Client: Hyphomicrobiales' cyclophilin TM1367-like domain-containing protein offers a site where aromatic and aliphatic side chains lie among polar and acidic ones. How can an antibody cover the greasy parts without stranding polar groups away from water?

The target sequence is: MSTTVRITIGDTAIDAVCRDTPTARAVVEACPFTAEANVWGEEVFFSAPIDAGDEADQKQVVEPGEIAYWVQGGAIAIGFGPTPASTGDEIRLVAPTNIWADAVGDVRALKAAKAGDPVRVEAV

The starting antibody Fv is: VH: QVQLVQSGAEVKKPGASVKVSCKASGYNILYSYMNWVRQAPGQGLEWMGNIKPKKGETNYNEKFKNRVTMTRDTSTSTVYMELSSLRSEDTAVYYCAREEFLYLAYWGQGTLVTVSS VL: DIVMTQSPDSLAVSLGERATINCKSSQSIGYINDGLYLLTWYQQKPGQPPKLLIYWGQLQKSGVPDRFSGSGSGTDFTLTISSLQAEDVAVYYCQNYDENLFTFGGGTKVEIK

Predicted complex (target, then binder):
Amino acid sequence: MSTTVRITIGDTAIDAVCRDTPTARAVVEACPFTAEANVWGEEVFFSAPIDAGDEADQKQVVEPGEIAYWVQGGAIAIGFGPTPASTGDEIRLVAPTNIWADAVGDVRALKAAKAGDPVRVEAV
Amino acid sequence: QVQLVQSGAEVKKPGASVKVSCKASGYNILYSYMNWVRQAPGQGLEWMGNIKPKKGETNYNEKFKNRVTMTRDTSTSTVYMELSSLRSEDTAVYYCAREEFLYLAYWGQGTLVTVSS
Amino acid sequence: DIVMTQSPDSLAVSLGERATINCKSSQSIGYINDGLYLLTWYQQKPGQPPKLLIYWGQLQKSGVPDRFSGSGSGTDFTLTISSLQAEDVAVYYCQNYDENLFTFGGGTKVEIK
Repeated sequence: MSTTVRITIGDTAIDAVCRDTPTARAVVEACPFTAEANVWGEEVFFSAPIDAGDEADQKQVVEPGEIAYWVQGGAIAIGFGPTPASTGDEIRLVAPTNIWADAVGDVRALKAAKAGDPVRVEAV
Repeated sequence: QVQLVQSGAEVKKPGASVKVSCKASGYNILYSYMNWVRQAPGQGLEWMGNIKPKKGETNYNEKFKNRVTMTRDTSTSTVYMELSSLRSEDTAVYYCAREEFLYLAYWGQGTLVTVSS
Repeated sequence: DIVMTQSPDSLAVSLGERATINCKSSQSIGYINDGLYLLTWYQQKPGQPPKLLIYWGQLQKSGVPDRFSGSGSGTDFTLTISSLQAEDVAVYYCQNYDENLFTFGGGTKVEIK
């Protein structure tokens, strides 16, 4: 059974089913934690208190619902549409990232998120 | 809610050492670099180095590498910066600052260290 | 060794007028993507620690007034205060990040004319 993590940003909650990766295990071990949201185009990102290294299968262009971790910046990132770095309708994150979970439901609900919104991450 | 509270002002003689503390609250200190930046009177900001508290990993500005030591006490959520062989030009306000997303997001109130004969 | 040079050292601007602060690096600032660079702007008011204003060259930290904007590319970056307010009297610093090394510019003092 995979672990589910709930990411609440302001009034919006996204459940994420963890993949079997070192980053996912580190996130689950860190739960619960809080952060402050940052917005960059159709992407929300926030600091995560984890220690994870670069994984071999990092992606900068992600599929809808892929939940990412930017190792150098120490941030969880959730792209839900085009960013300032995107070409066309691609979801291009700020850097190559470890993908650690898959969202349940539609991440476009995160359009409601604003910079400064409180973030909670907790294992469900 | 992130707070960085530094130890009080210090007066030291040349050749002595000073150890400034920075107590963090409102976040898990283990996974973020804590940076130290100093500012001499009337001067600009000068980065001294950083420490990531979990394993005590440090990166020092070459200028200070032989005189600075950064340590932590994870049980009290506190980071320390020690500067040895003090000179009058080390008189400055010393700041701790939490690194987030490759910039210094949160700053302590500063600690004045005065080096006088 | 990257050198960050700010200009001017001091700037006097009338209330409500535009203030422009320049920051030039001796080497290309680290590029993230699409106009984003590892360059940061801080405001420091007398007797206070620095406060983050602009990160990655152009993004505002939450709570920063809309009158503050960042722009630039490569080695040349600009902080603009579109309509100077009395509370904007401060020293402004640019800062570069490169492989766990932070480097500050020398600062620009902004005053009311």

Consultant: We can weigh that through replacements, each round building on the current lead. The structures and the outcomes judged from their interfaces are all computed, not measured. Numbering runs sequentially along each chain, without an antibody numbering scheme.

Client: What happens with heavy Tyr31→Phe and light Leu36→Ala?

Consultant: The pair is predicted to boost binding greatly and becomes the current lead. In CDR-H1, Phe31 keeps tyrosine's contacts with target Pro49, Ile50 and Asp51. In CDR-L1, Ala36 only grazes target Trp40 and Val94, where leucine rested against Trp40. Light Trp56 now reaches Trp40, and heavy Glu100 hydrogen-bonds to target Ser47. Shedding a hydroxyl or freeing space may help, but neither replacement can take the credit alone.

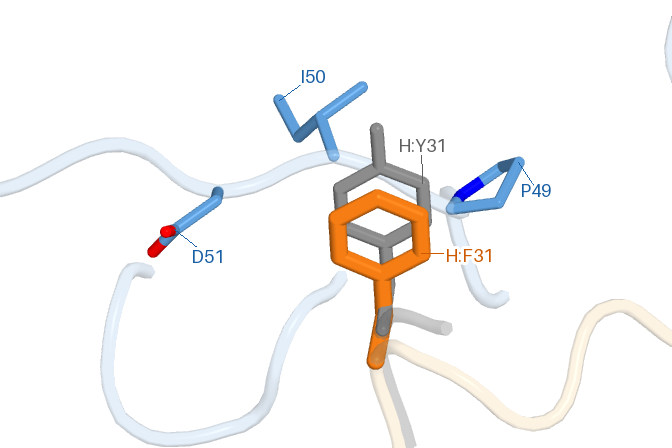
Heavy Tyr31→Phe beside target Pro49, Ile50 and Asp51, with the old side chain gray, the new one orange and target residues blue. These views use one predicted model apiece and draw its polar contacts as dashes; the text goes by what most predictions agree on, which may be fewer bonds.

Client: And heavy Tyr106→Trp?

Consultant: Predicted binding is essentially unchanged, so tyrosine stays. Either ring at this CDR-H3 position merely brushes target Glu36, suggesting that extra aromatic surface finds little to cover.

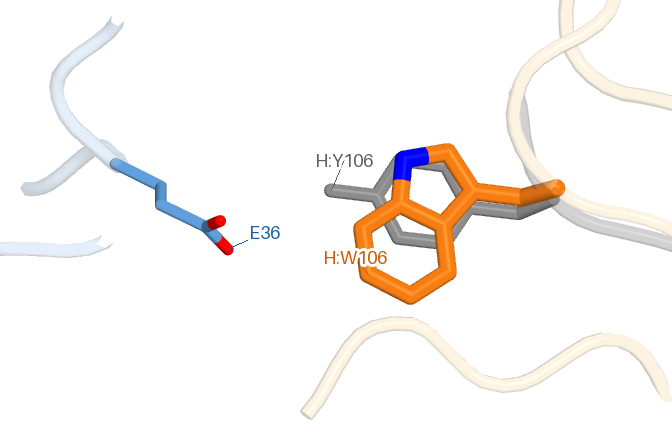
Heavy Tyr106→Trp with target Glu36.

Client: What about heavy Phe31→Ile?

Consultant: The predicted effect is negative, and Phe31 is kept. Isoleucine still meets target Pro49 and Ile50 but loses Asp51. A flat ring probably spans this loop better than a shorter, branched side chain.

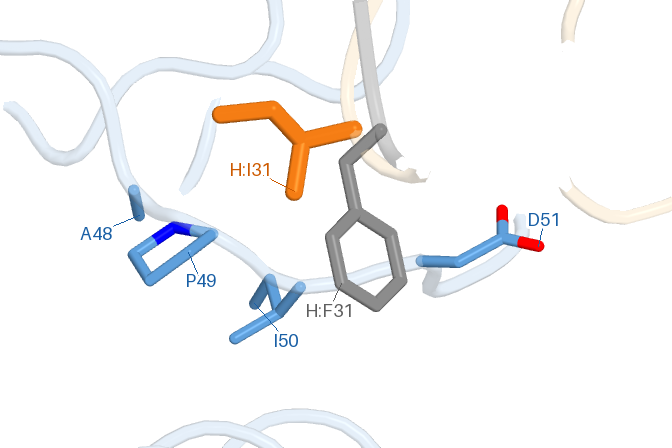
Heavy Phe31→Ile near target Ala48, Pro49, Ile50 and Asp51.

Client: How does light Ile32→Tyr fare?

Consultant: It is predicted to improve binding substantially and joins the current lead. Isoleucine lay against target Trp70, Val94 and Ala95, whereas tyrosine sits against Ala95 and Pro96. Its CDR-L1 neighbors change too: light Asn33 loses contacts, including a hydrogen bond to the target's Val94 backbone, while light Tyr31 settles against target Trp70 and hydrogen-bonds to it and Gln72. The benefit may owe more to this rearrangement than to the new ring's own contacts.

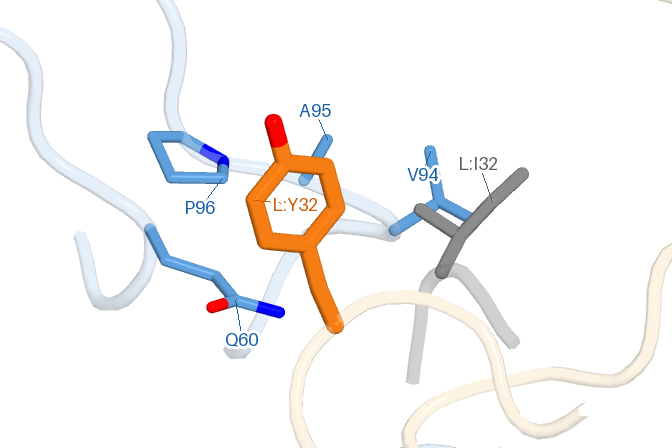
Light Ile32→Tyr near target Gln60, Val94, Ala95 and Pro96, with the old binder overlaid on the new pose.

Client: Suppose we combine heavy Phe31→Tyr and light Ala36→Gly.

Consultant: Together they are predicted to diminish binding, so neither is kept. Tyrosine covers the same target residues as phenylalanine. Glycine gives up the contact that alanine makes with target Trp40 in the current lead, although light Tyr55 gains a hydrogen bond to target Asn38. The lost methyl, a looser loop or the restored hydroxyl could each be responsible.

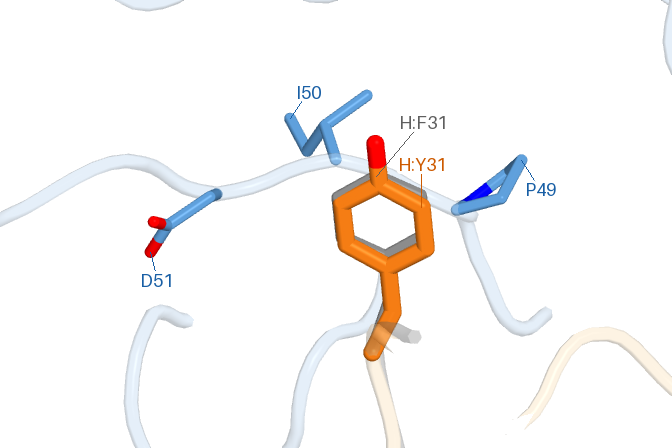
Heavy Phe31→Tyr beside target Pro49, Ile50 and Asp51.

Client: What of heavy Lys52→Tyr, Lys55→Arg and Gly56→Val, with light Ile29→Leu?

Consultant: The predicted effect is positive, and all four enter the current lead. In CDR-H2, Tyr52 lies against target Asp51, which lysine only skimmed, and Arg55 preserves a salt bridge to that aspartate. Heavy Val56 and light Leu29, like their predecessors, have no consistent target contact. Fuller coverage of Asp51, with its charge still paired, is a plausible reason, though the contributions cannot be separated.

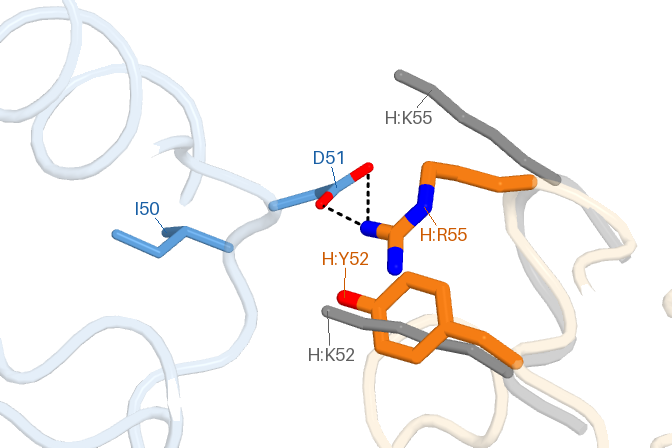
Heavy Lys52→Tyr and Lys55→Arg near target Ile50 and Asp51.

Client: Does anything change with heavy Glu100→Gln and light Asn33→Thr?

Consultant: Predicted binding stays about level, and the pair is set aside. Gln100 in CDR-H3 retains the hydrogen bond to target Ser47. Thr33 trades asparagine's glancing contacts with target Gln60 and Arg92 for a closer one with Ala85, and heavy Phe101 reaches target Asn38, without evident net benefit.

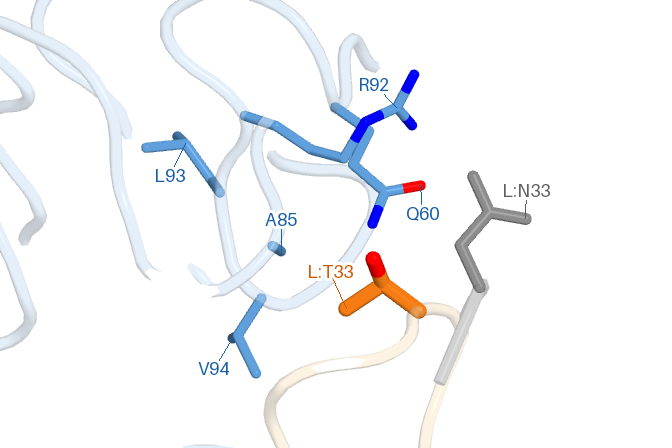
Light Asn33→Thr among target Gln60, Ala85, Arg92, Leu93 and Val94.

Client: And heavy Phe101→Val with heavy Leu102→Glu?

Consultant: These CDR-H3 replacements are predicted to impair binding severely and are dropped. Phenylalanine contacts target Phe45, Phe46, Ser47, Trp70 and Ala75; valine keeps only Phe45 and Trp70. Glu102 stays against Trp70 and hydrogen-bonds to target Gln72, where leucine simply nestled, but light Tyr31 loses its hydrogen bonds to both. Shrinking a hydrophobic anchor and putting a charge beside it could both be costly.

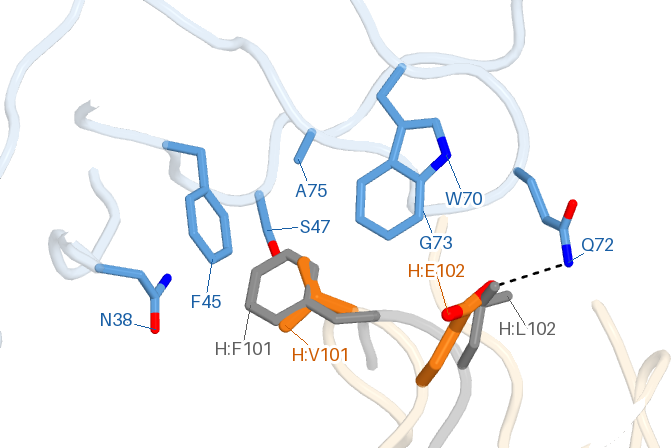
Heavy Phe101→Val and Leu102→Glu with target Asn38, Phe45, Ser47, Trp70, Gln72, Gly73 and Ala75.

Client: What does heavy Glu100→Gln do alone?

Consultant: It is predicted to leave binding much as it is, so glutamate remains. The hydrogen bond to target Ser47 survives, and heavy Phe101 again reaches target Asn38. Acid and amide can both accept a hydrogen bond, so the charge seems dispensable.

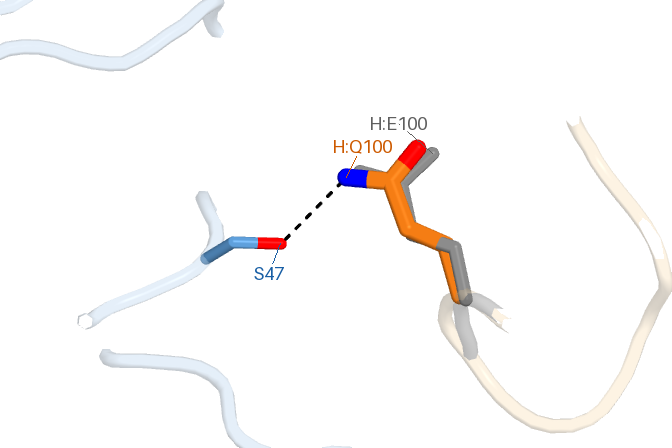
Heavy Glu100→Gln beside target Ser47.

Client: How about heavy Tyr103→Ala and light Leu101→Arg?

Consultant: This round is predicted to improve binding, and both pass into the current lead. Neither position, in CDR-H3 and CDR-L3 respectively, holds a stable target contact before or after. Elsewhere, heavy Phe101 gains target Asn38, while light Tyr55 and Leu59 close onto target Phe45. The effect appears indirect, and the contacts do not show which replacement causes it.

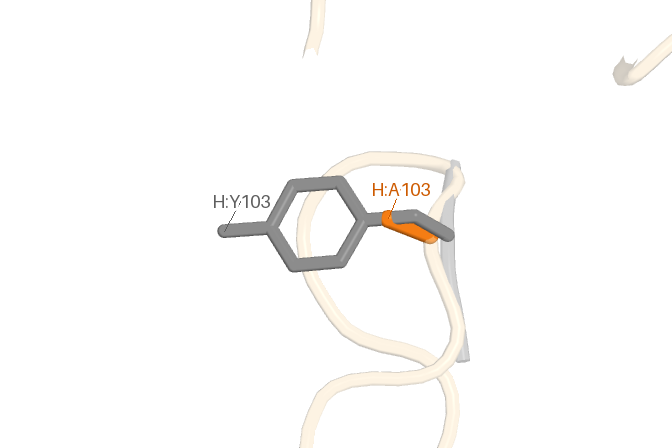
Heavy Tyr103→Ala, with no target residue close enough to draw.

Client: What follows from light Leu59→Tyr?

Consultant: It is predicted to diminish binding, so leucine stays. Leucine in CDR-L2 touches both target Trp40 and Phe45, but tyrosine keeps only Trp40. Light Tyr31 also eases away from target Gln72. A compact aliphatic group may fit against these two rings better than a long, rigid one.

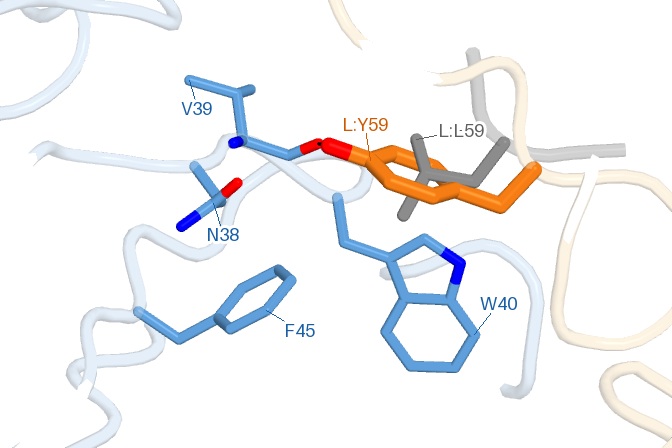
Light Leu59→Tyr near target Asn38, Val39, Trp40 and Phe45.

Client: And light Ser62→Leu?

Consultant: The predicted effect is neutral, and serine is retained. Serine in CDR-L2 skims target Glu36, Ala115 and Gly116, while leucine settles against Ala115. Light Tyr32 gains a backbone hydrogen bond to target Gln60, but light Tyr55 loses target Phe45, so the changes may cancel.

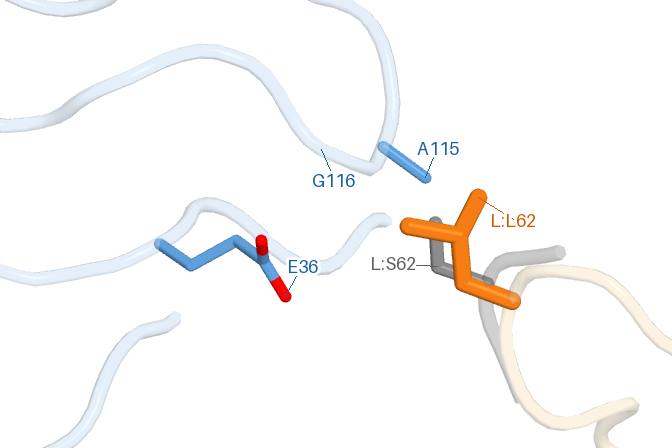
Light Ser62→Leu with target Glu36, Ala115 and Gly116.

Client: What about light Tyr32→Trp?

Consultant: No appreciable change in binding is predicted, and tyrosine stays. Both rings lie against target Ala95 and Pro96, so the larger one apparently adds nothing useful.

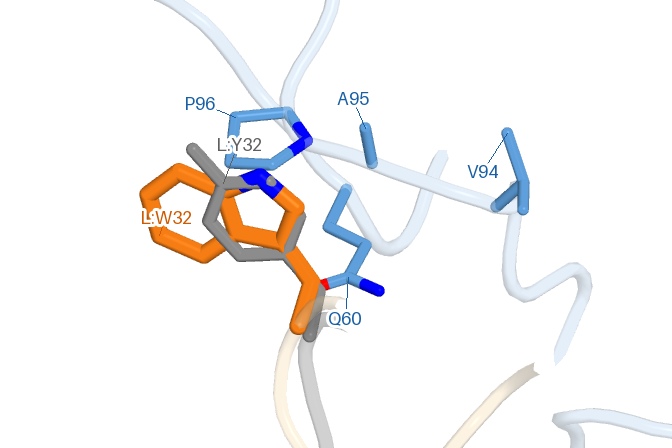
Light Tyr32→Trp near target Gln60, Val94, Ala95 and Pro96.

Client: Suppose we make light Tyr31→Thr and light Gln58→Phe.

Consultant: Predicted binding holds roughly steady, and the current lead stands. Threonine forfeits tyrosine's contacts with target Trp70, Gln72, Val94 and Ala95, and Phe58 in CDR-L2 loses a faint one with target Pro84. However, light Tyr32 leaves target Pro96 and takes over the hydrogen bonds to Trp70 and Gln72. One tyrosine seems able to stand in for its neighbor.

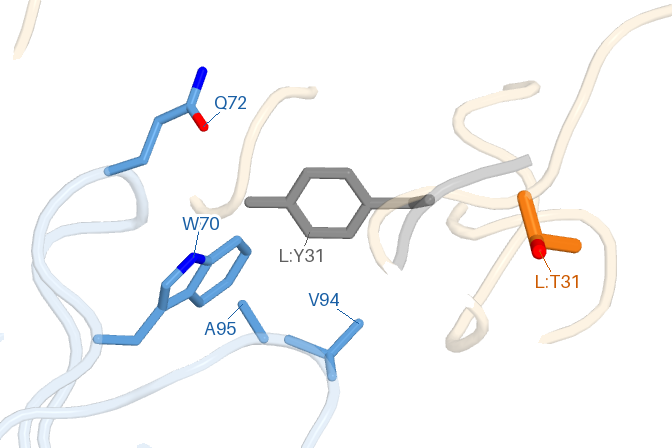
Light Tyr31→Thr with target Trp70, Gln72, Val94 and Ala95.

Client: How do light Tyr32→Val and light Ser62→Trp compare?

Consultant: They make little predicted difference and are not adopted. Valine preserves the contacts with target Ala95 and Pro96, while tryptophan presses against target Glu36, Ala115 and Gly116, which serine only grazed. Unless opposing effects cancel, position 32 needs no ring here. Since valine resembles the original isoleucine, the contacts leave tyrosine's earlier advantage partly unexplained.

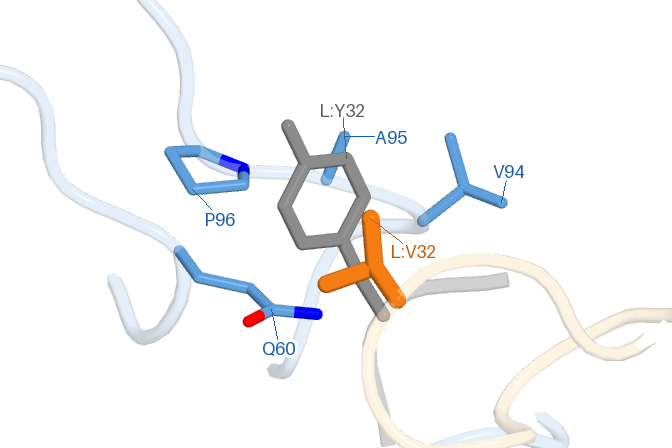
Light Tyr32→Val near target Gln60, Val94, Ala95 and Pro96.

Client: And heavy Asn28→Asp with light Tyr32→Asn, Ser62→Ala and Tyr97→Phe?

Consultant: The predicted effect is negligible, so none is carried forward. Heavy position 28 in CDR-H1 brushes target Pro49 either way. Asn32 keeps target Ala95 but loses Pro96, and Ala62 rests against target Ala115. In CDR-L3, Phe97 lacks the hydroxyl that bonded to target Gln72. That bond seems expendable, at least in this combination.

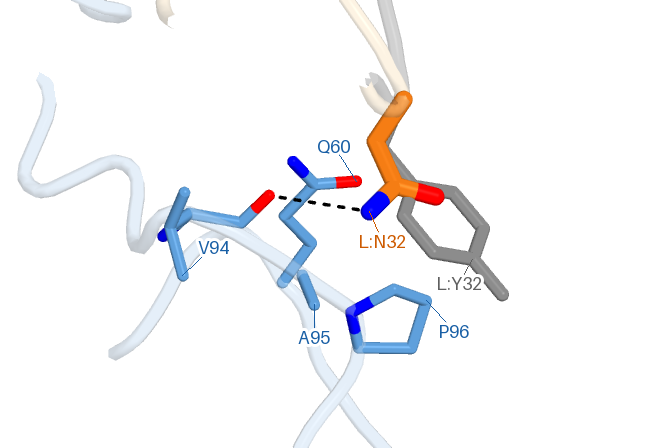
Light Tyr32→Asn near target Gln60, Val94, Ala95 and Pro96.

Client: What about heavy Glu100→Ser with light Tyr55→His, Leu59→Tyr and Ser62→Gln?

Consultant: The set is predicted to impair binding sharply and is discarded. Ser100 loses the hydrogen bond to target Ser47, and heavy Phe101 slips off Ser47 and Phe46. Framework His55 and Tyr59 both lose target Phe45, and light Tyr31 loses its hydrogen bond to target Trp70. Gains include Tyr59 reaching target Pro84 and Gln62 bonding to the target's Val39 backbone. Erosion around Phe45 and Ser47 probably outweighs them, but only Leu59→Tyr has been seen to be unfavorable alone.

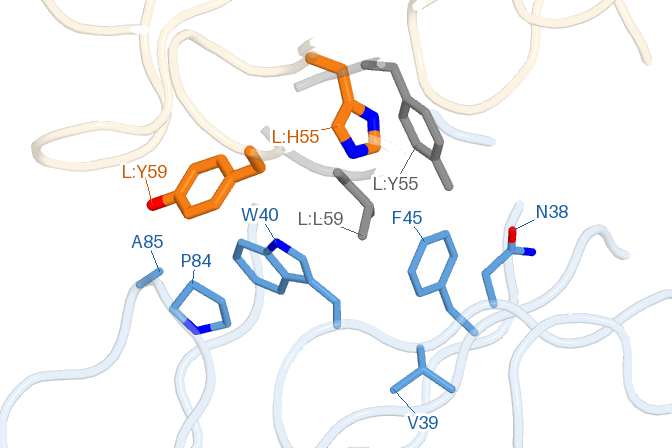
Light Leu59→Tyr and Tyr55→His with target Asn38, Val39, Trp40, Phe45, Pro84 and Ala85.

Client: Which design comes out best overall?

Consultant: The one formed when heavy Tyr103→Ala and light Leu101→Arg joined the current lead. It also carries heavy Phe31, Tyr52, Arg55 and Val56, and light Leu29, Tyr32 and Ala36. It is predicted to bind far better than the starting antibody, with a confidently modelled interface.

Its sequence is: VH: QVQLVQSGAEVKKPGASVKVSCKASGYNILFSYMNWVRQAPGQGLEWMGNIYPKRVETNYNEKFKNRVTMTRDTSTSTVYMELSSLRSEDTAVYYCAREEFLALAYWGQGTLVTVSS VL: DIVMTQSPDSLAVSLGERATINCKSSQSLGYYNDGAYLLTWYQQKPGQPPKLLIYWGQLQKSGVPDRFSGSGSGTDFTLTISSLQAEDVAVYYCQNYDENRFTFGGGTKVEIK

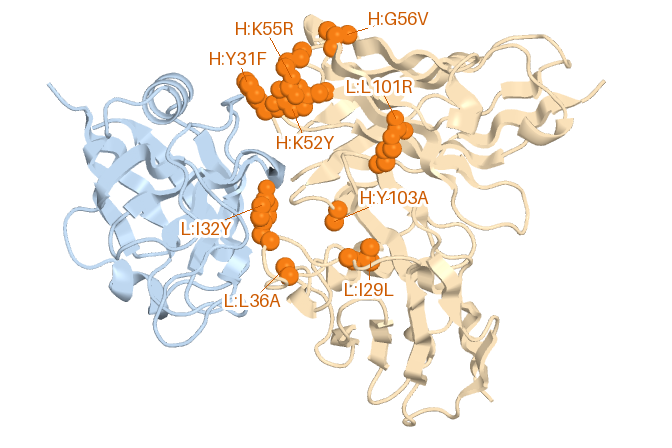
The final complex, with the target pale blue, the binder pale orange and side chains that differ from the start as orange spheres.

Client: So what does this target want from a binder?

Consultant: The predictions favor hydrophobic coverage of target Trp40, Phe45 and Trp70, supplied by a large ring at heavy 101, leucines at heavy 102 and light 59, and aromatics at light 55 and 56. Beside that core, they favor glutamate or glutamine at heavy 100 to hydrogen-bond with target Ser47, and a CDR-L1 tyrosine, usually light 31, bonding to target Trp70 and Gln72.

At the target's Pro49 to Asp51 loop, the favored arrangement is phenylalanine at heavy 31, tyrosine at heavy 52, and positive charges at heavy 54 and 55 pairing with Asp51. Light 32 does well as tyrosine but tolerates alternatives, while extra bulk at light 62 or heavy 106 brings no predicted gain.

The predictions argue against isoleucine at heavy 31, tyrosine at light 59, and shrinking heavy 101 while charging heavy 102. Above all, they disfavor giving up contacts around target Phe45 and Ser47, even for a new hydrogen bond elsewhere.